Minibinder design against an Hpt domain-containing protein

The target was an Hpt domain-containing protein from a Pseudomonadota bacterium.

Target sequence: MHKGILDAEIVQGLVDLETDGSPGLIAELLALLQDSAPQAFDAIATGIARADAPAVSSAAHSLKSSFANLGATDLSRVCMEIEQGARRGDLGGAAERLGELKAGFPAVEQALRELTLSLAK

Starting binder sequence: SDEERRFKRLVRQLFRRFKAFARRTARGGGEEDREILQEDKDDFLGALFLYLQYLIERRREERERERER

Computed backbone of the complex, before any changes:
Amino acid sequence: MHKGILDAEIVQGLVDLETDGSPGLIAELLALLQDSAPQAFDAIATGIARADAPAVSSAAHSLKSSFANLGATDLSRVCMEIEQGARRGDLGGAAERLGELKAGFPAVEQALRELTLSLAK
Amino acid sequence: SDEERRFKRLVRQLFRRFKAFARRTARGGGEEDREILQEDKDDFLGALFLYLQYLIERRREERERERER
């Protein structure tokens, strides 16, 4: 059960794609996310430490899109907040927001894993 | 709809191409092969993004029509 972790409309779209000729789609998306998210977390952290707002904005933008595509809309919104602040040159809340991303990411991973297992039946 | 089906076909085609190339390069491909793999990944994810945005927008339009009644 993925209530509240993943957007139901996005999840239905992903399931429709996988069951209509794209077996392994969601598992591949999860693998891609597990590869890219730690790199983006590190890029945001490094950008904050160096006061490099463009670097923070770029990494947050990429991560925002990744979460949105998988239905993790709460974490995507947090990424958008980091991105928008960084575009204004304001990194003041970025470290706290990054902490929220890191704290919420395992639940997104687990929800996607459970979804892939339910489709393997 | 015909448009939705075309989006799904494109996503399926690009996903299959990405996976097939990933298998081929698993034997230790060079830098050129990694660049092609990255391009195929980007094409697949781009098409997926467009399809999901299409679905979200159509469902949003349907909800707006219902509220205007």

All structures and binding effects described here were computed, not measured.

Variant 1 made the binder edits F18Y and R59K. F18 had packed against target E28, and R59 had lain against target E9 and hydrogen-bonded to its backbone. The takeaway was that predicted binding improved, and this variant became the template, the best design so far and the base for further edits. Y18 kept the packing and added a hydrogen bond to target E28, while K59 lost the backbone bond. The tyrosine hydroxyl, a good partner for a carboxylate, was the likelier source of the gain, though neither edit was tested alone.

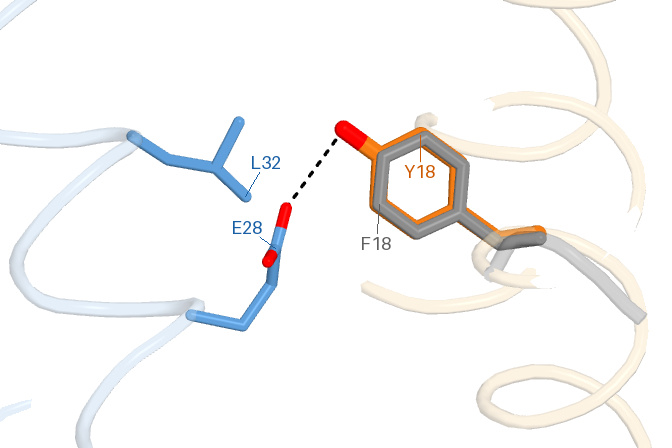
F18Y beside target E28 and L32, with the old side chain gray, the new one orange and target residues blue. Dashes in these pictures mark polar contacts in a single prediction; a bond that most other predictions lack is treated as absent in the text.

Variant 2 combined V11S, R16N and F49Y. V11 had packed on target L17, R16 had hydrogen-bonded to the backbone of target G21, and F49 had only grazed target N69. Predicted affinity was flagged as sharply down, and the template stayed. The binder could not be placed reliably on the target. Serine may have weakened a nonpolar contact, and asparagine may have been too short to reach the target's loop.

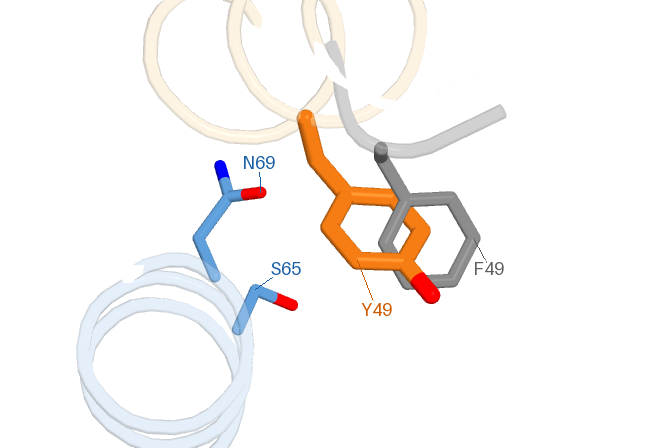
F49Y with target S65 and N69.

Variant 3 carried V11L and R12Q, at positions that had rested on target L17 and G21, respectively. Modelled engagement was greatly reduced relative to the template, so both edits were dropped. L11 still touched target L17, Q12 hydrogen-bonded to the backbone of target D20, and F49 gained target A68, but L52 lost target I10. These small shifts did not explain so large a fall, although removing a positive charge near target D20 may have contributed.

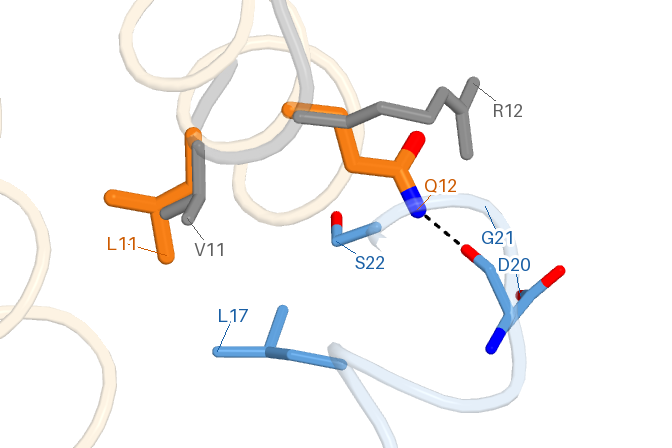
R12Q and V11L with target L17, D20, G21 and S22.

Variant 4 made F15L, Y18W and L52W. F15 had covered target S22, G24, L25 and E28, Y18 had bonded to target E28, and L52 had packed on target I10, L14 and N69. The upshot was a steep deterioration in predicted binding, and the variant was discarded. No dependable binding position emerged. A smaller residue at 15, the missing hydroxyl at 18 or crowding at 52 could each have been responsible.

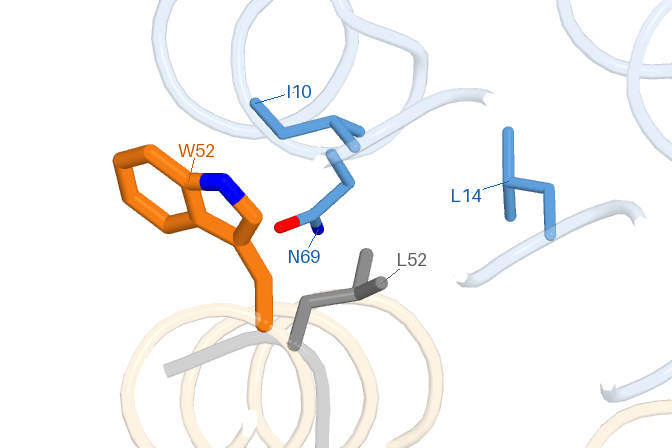
L52W with target I10, L14 and N69.

Variant 5 paired F15L with K19D. F15 had spanned target S22, G24, L25 and E28, whereas K19 had just brushed target P23. Expected affinity went far down, leaving the template unchanged. Again the modelled binding position was uncertain. Leucine probably could not cover the same surface as a flat ring, and aspartate may have been repelled by target E28.

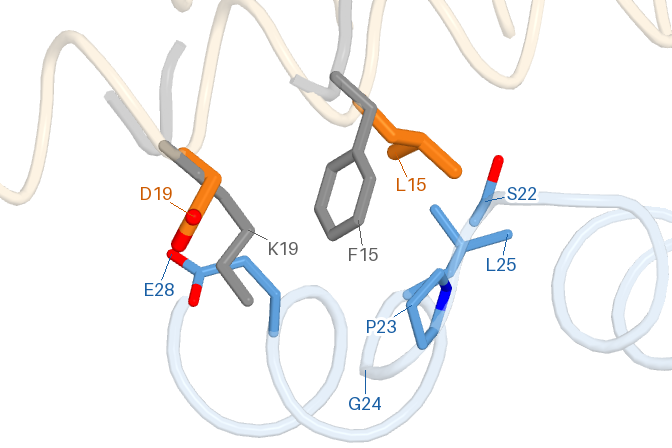
F15L and K19D, laid onto the earlier design's pose, with target S22, P23, G24, L25 and E28.

Variant 6 introduced R12W and Y51I. R12 had lain against target G21, and Y51 against target L17. Predicted engagement fell well below the template's, and neither edit was kept. There was no trustworthy complex from which to read contacts. Tryptophan may have suited the target's loop poorly, or the shorter isoleucine may have left target L17 less covered.

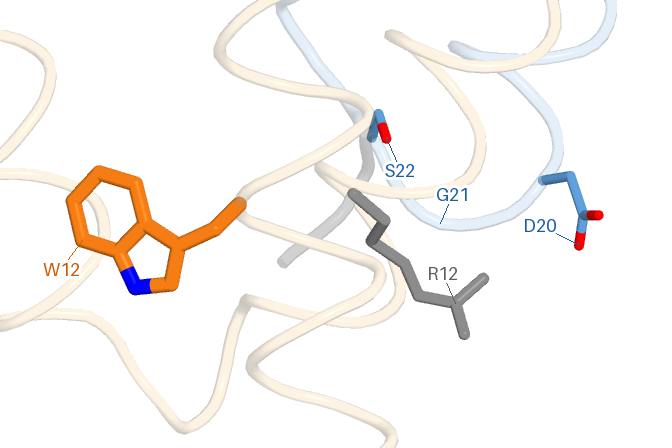
R12W, laid onto the earlier design's pose, with target D20, G21 and S22.

Variant 7 tried L48I and R63K. L48 had packed on target L14, L29 and N69, and R63 had formed a salt bridge with target E9. In short, predicted binding held about steady, and the template was retained. I48 touched only target L29, and K63 had no lasting contact. Y51 gained target G13, while K8 lost its bridge to target D20 and I56 lost target I10. The contacts did not explain why these losses cost so little.

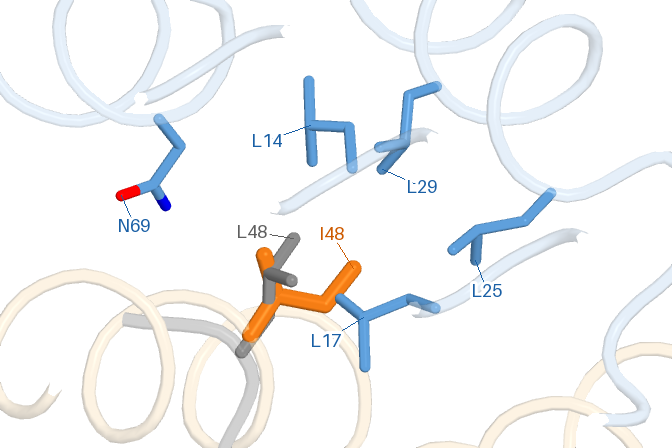
L48I with target L14, L17, L25, L29 and N69.

Variant 8 made A22K and L52N. A22 had made no steady contact, and L52 had sat against target I10, L14 and N69. The affinity prediction moved up, and both edits entered the template. K22 formed a salt bridge with target E28. N52 gave up target L14 but stayed on I10 and hydrogen-bonded to the backbone of N69. Y51 also gained target G13, and R63 lost its bridge to target E9. Either new polar link could have helped, as one supplied a complementary charge and the other a partner for a backbone group.

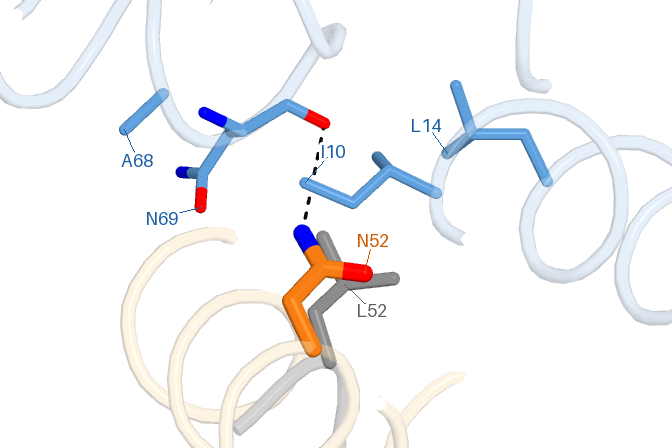
L52N with target I10, L14, A68 and N69.

Variant 9 combined L45R and F49E. L45 had lightly touched target L29, L32 and N69, and F49 had skimmed target N69. Computed engagement was reduced, so the template stood. R45 made only glancing contact with target S66 and N69, and E49 with target S65 and N69. Neither charge found a salt bridge on the target, so they probably offered nothing in exchange for the nonpolar surface removed.

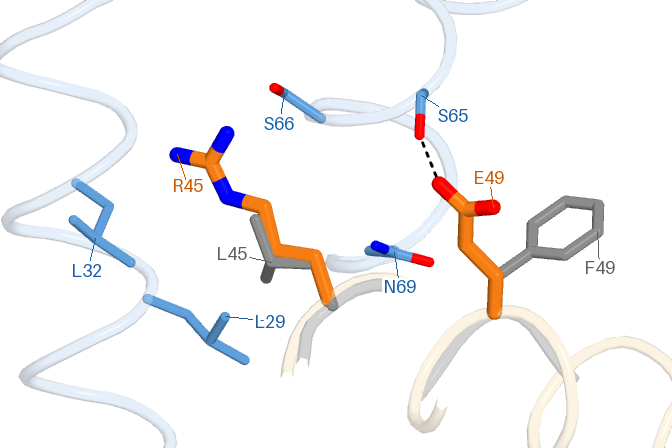
L45R and F49E with target L29, L32, S65, S66 and N69.

Variant 10 carried L45M and L55F. Both leucines had been marginal contacts, L45 with target L29, L32 and N69, and L55 with target E9 and G13. The takeaway was weaker predicted binding, and the edits were set aside. M45 packed on target L29 and its backbone hydrogen-bonded to target N69, while F55 had no steady contact. R12 and R63 gained salt bridges to target D20 and E9, respectively. The added contacts left the decline unexplained.

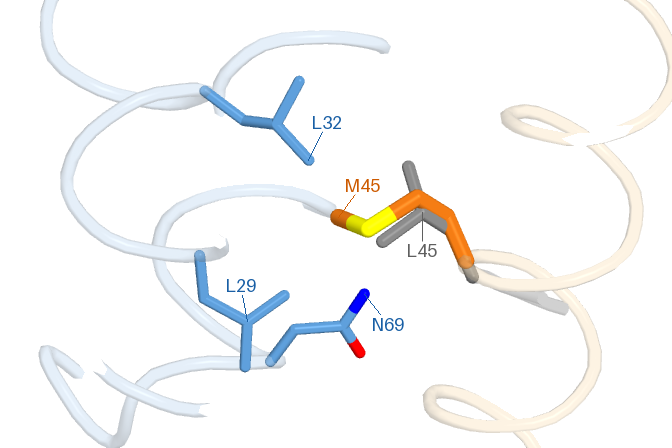
L45M with target L29, L32 and N69.

Variant 11 made K22R, K41E and L48M. K22 had bridged to target E28, K41 had packed on target L32, and L48 on target L14, L29 and N69. Predicted affinity was marked far down, and nothing was carried forward. R22 and E41 kept the old contacts, and F44 gained target L32. M48 held target L29 but exchanged L14 and N69 for L17 and L25. That shift may have disturbed the fit, or the new negative charge at 41 may have been unwelcome on this acidic face.

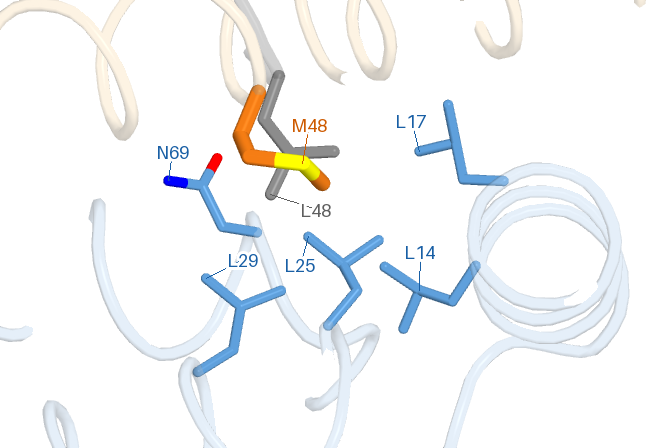
L48M with target L14, L17, L25, L29 and N69.

Variant 12 paired R16F with L48Y. R16 had bonded to the backbone of target G21, and L48 had contacted target L14, L29 and N69. Modelled engagement dropped heavily, and the template was kept. F16 rested on target S22, without the hydrogen bond. Y48 added target L17 and bonded to the backbone of target N69, which N52 gave up while forming a different bond to that residue. F44 and L45 gained target L32, and Y51 lost target G13. The lost loop bond or the bulk of tyrosine may have outweighed the extra packing.

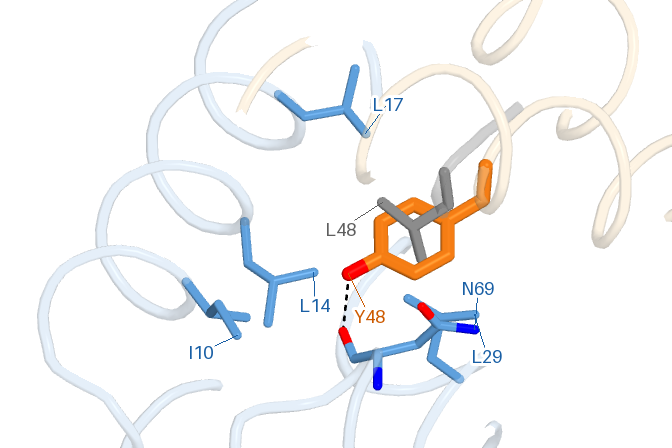
L48Y with target I10, L14, L17, L29 and N69.

Variant 13 introduced G30T, F49A and K59R. G30, in the binder's loop, had no steady contact, F49 had grazed target N69, and K59 had packed on and bridged to target E9. The upshot was improved predicted binding, making this the new template. T30 stayed off the target, and A49 still brushed target N69, suggesting that the ring was dispensable. R59 packed on target E9 and now bridged to D7. Arginine's reach may have helped, but the opposite swap had also accompanied a gain in variant 1, so credit was uncertain.

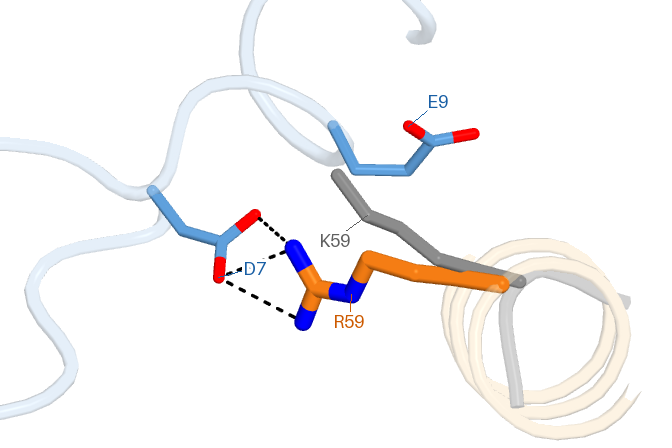
K59R with target D7 and E9.

Variant 14 made R12I and F15M. R12 had bonded to the backbone of target D20 and touched G21, and F15 had covered target S22, G24, L25 and E28. Expected affinity was sharply down, and the variant was dropped. I12 kept only target G21, and M15 only target S22 and L25. Y18 lost its hydrogen bond to target E28, and K19 lost its packing and salt bridge there. The ring at 15 may have been steadying this neighboring polar cluster, although the lost bond at 12 could also have mattered.

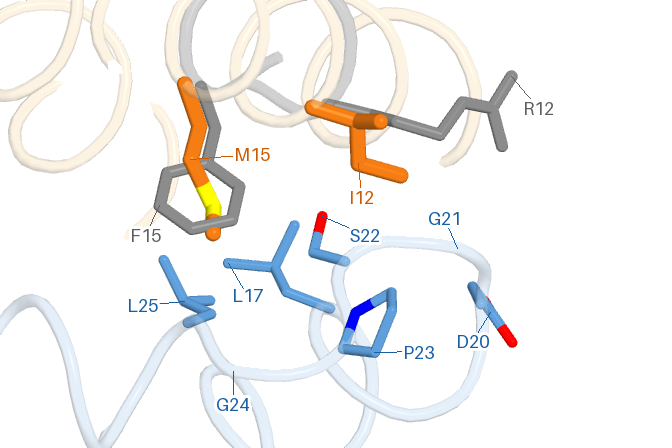
F15M and R12I with target L17, D20, G21, S22, P23, G24 and L25.

Variant 15 tried F44M and L55M. F44 had packed on target L25 and L29, and L55 had skimmed target E9 and G13. Predicted engagement was lower than the template's, so neither edit stayed. M44 reached only target L29, and M55 had no steady contact. N52 lost target I10, Y51 gained a bond to the backbone of target G13, and the salt bridges around target D7 and E9 rearranged. Methionine probably covered the two target leucines less well than the ring had.

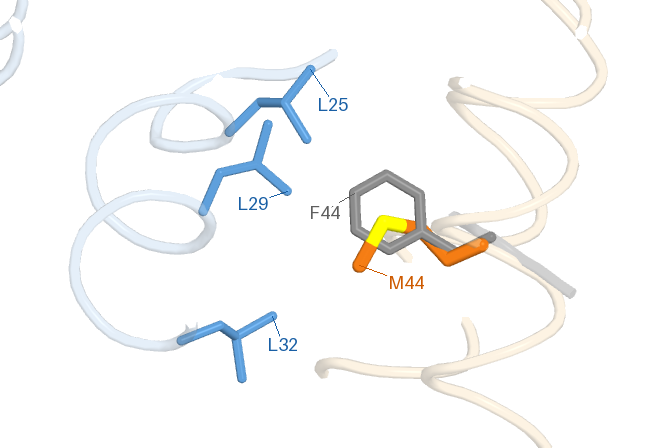
F44M with target L25, L29 and L32.

Variant 16 carried Q13D and E68R, at two binder positions with no steady target contact. In short, predicted binding was about unchanged, and the template remained. Neither new residue engaged the target, though R12 lost its bond to the backbone of target D20. These positions were probably too far from the interface for their charges to matter much.

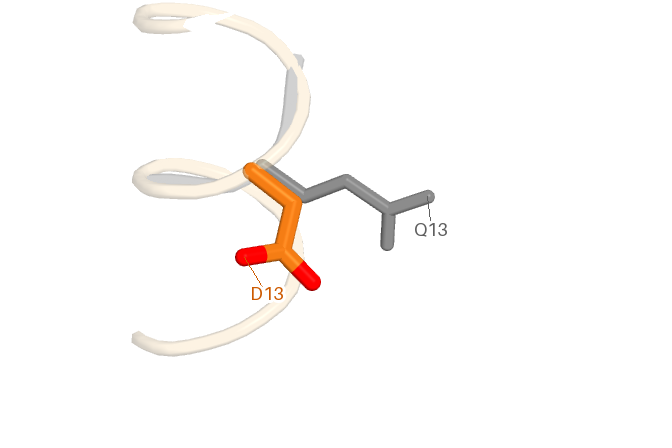
Q13D, with no target residue close enough to be drawn.

Variant 17 combined F44M and Y51M. F44 had rested on target L25 and L29, and Y51 on target G13 and L17. The affinity prediction went down, and the edits were not adopted. M51 kept both contacts, while M44 again lost target L25. K8 moved its salt bridge from target D20 to D16, L55 gained target E9, and the backbone of L45 bonded to target N69. The repeated loss of target L25 pointed toward F44M, without isolating it.

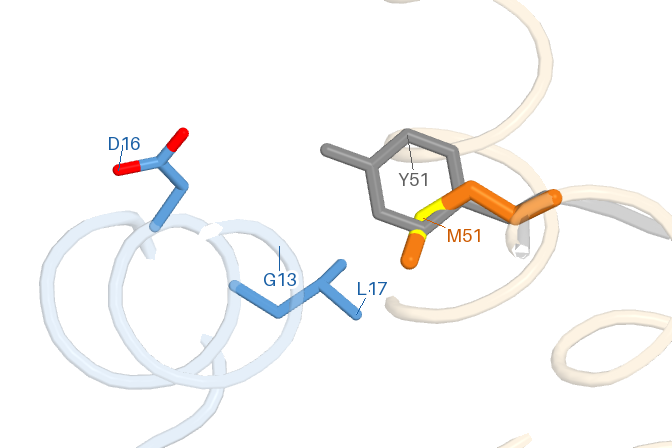
Y51M with target G13, D16 and L17.

Variant 18 made E4I and K19M. E4 had sat near the like-charged target D16, and K19 had packed on and bridged to target E28. Computed engagement was comparable to the template's, and the template was kept. I4 had no steady contact, and M19 retained the packing without the bridge. K8 gained packing on target D20, and Y51 a bond to the backbone of target G13. Relief of repulsion may have offset the lost bridge, or both effects may have been small.

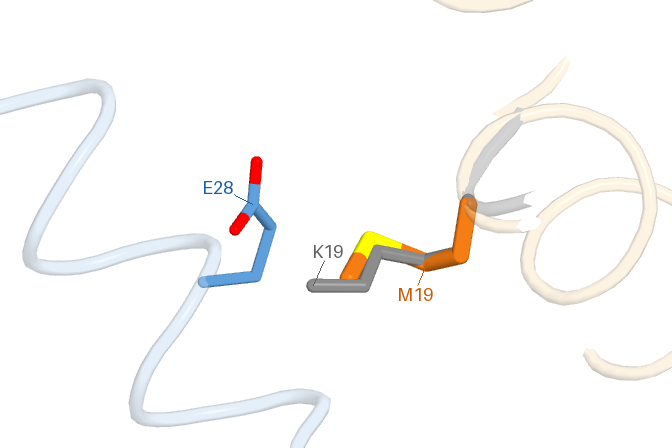
K19M with target E28.

The best design overall was variant 13, with a confidently modelled interface and predicted binding far better than at the start. It carried F18Y, A22K, G30T, F49A and L52N, with position 59 back to arginine.

Final binder sequence: SDEERRFKRLVRQLFRRYKAFKRRTARGGTEEDREILQEDKDDFLGALALYNQYLIERRREERERERER

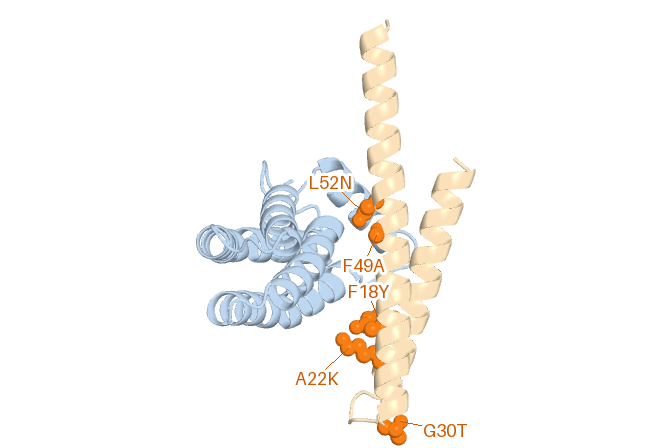
The whole final complex, with the target pale blue, the binder pale orange and side chains that differ from the start as orange spheres.

The predictions favored a nonpolar center covering target L14, L17, L25 and L29, with aromatic rings at binder positions 15 and 44 and compact aliphatic residues at 11 and 48. Y51 added cover over target G13 and L17. Around that center, they favored hydrogen-bond donors and positive charges: Y18 and K22 at target E28, R12 and R16 along the backbone of target D20 and G21, N52 at the backbone of target N69, and a basic residue at 59 near target D7 and E9. Alanine was enough at 49.

The predictions disfavored every variant that replaced R12, F15, R16 or F44, put methionine or tyrosine at 48, or placed an acidic residue at 19, 41 or 49. Because edits always came in groups, these were patterns rather than isolated effects, and extra contacts did not reliably bring better predicted binding.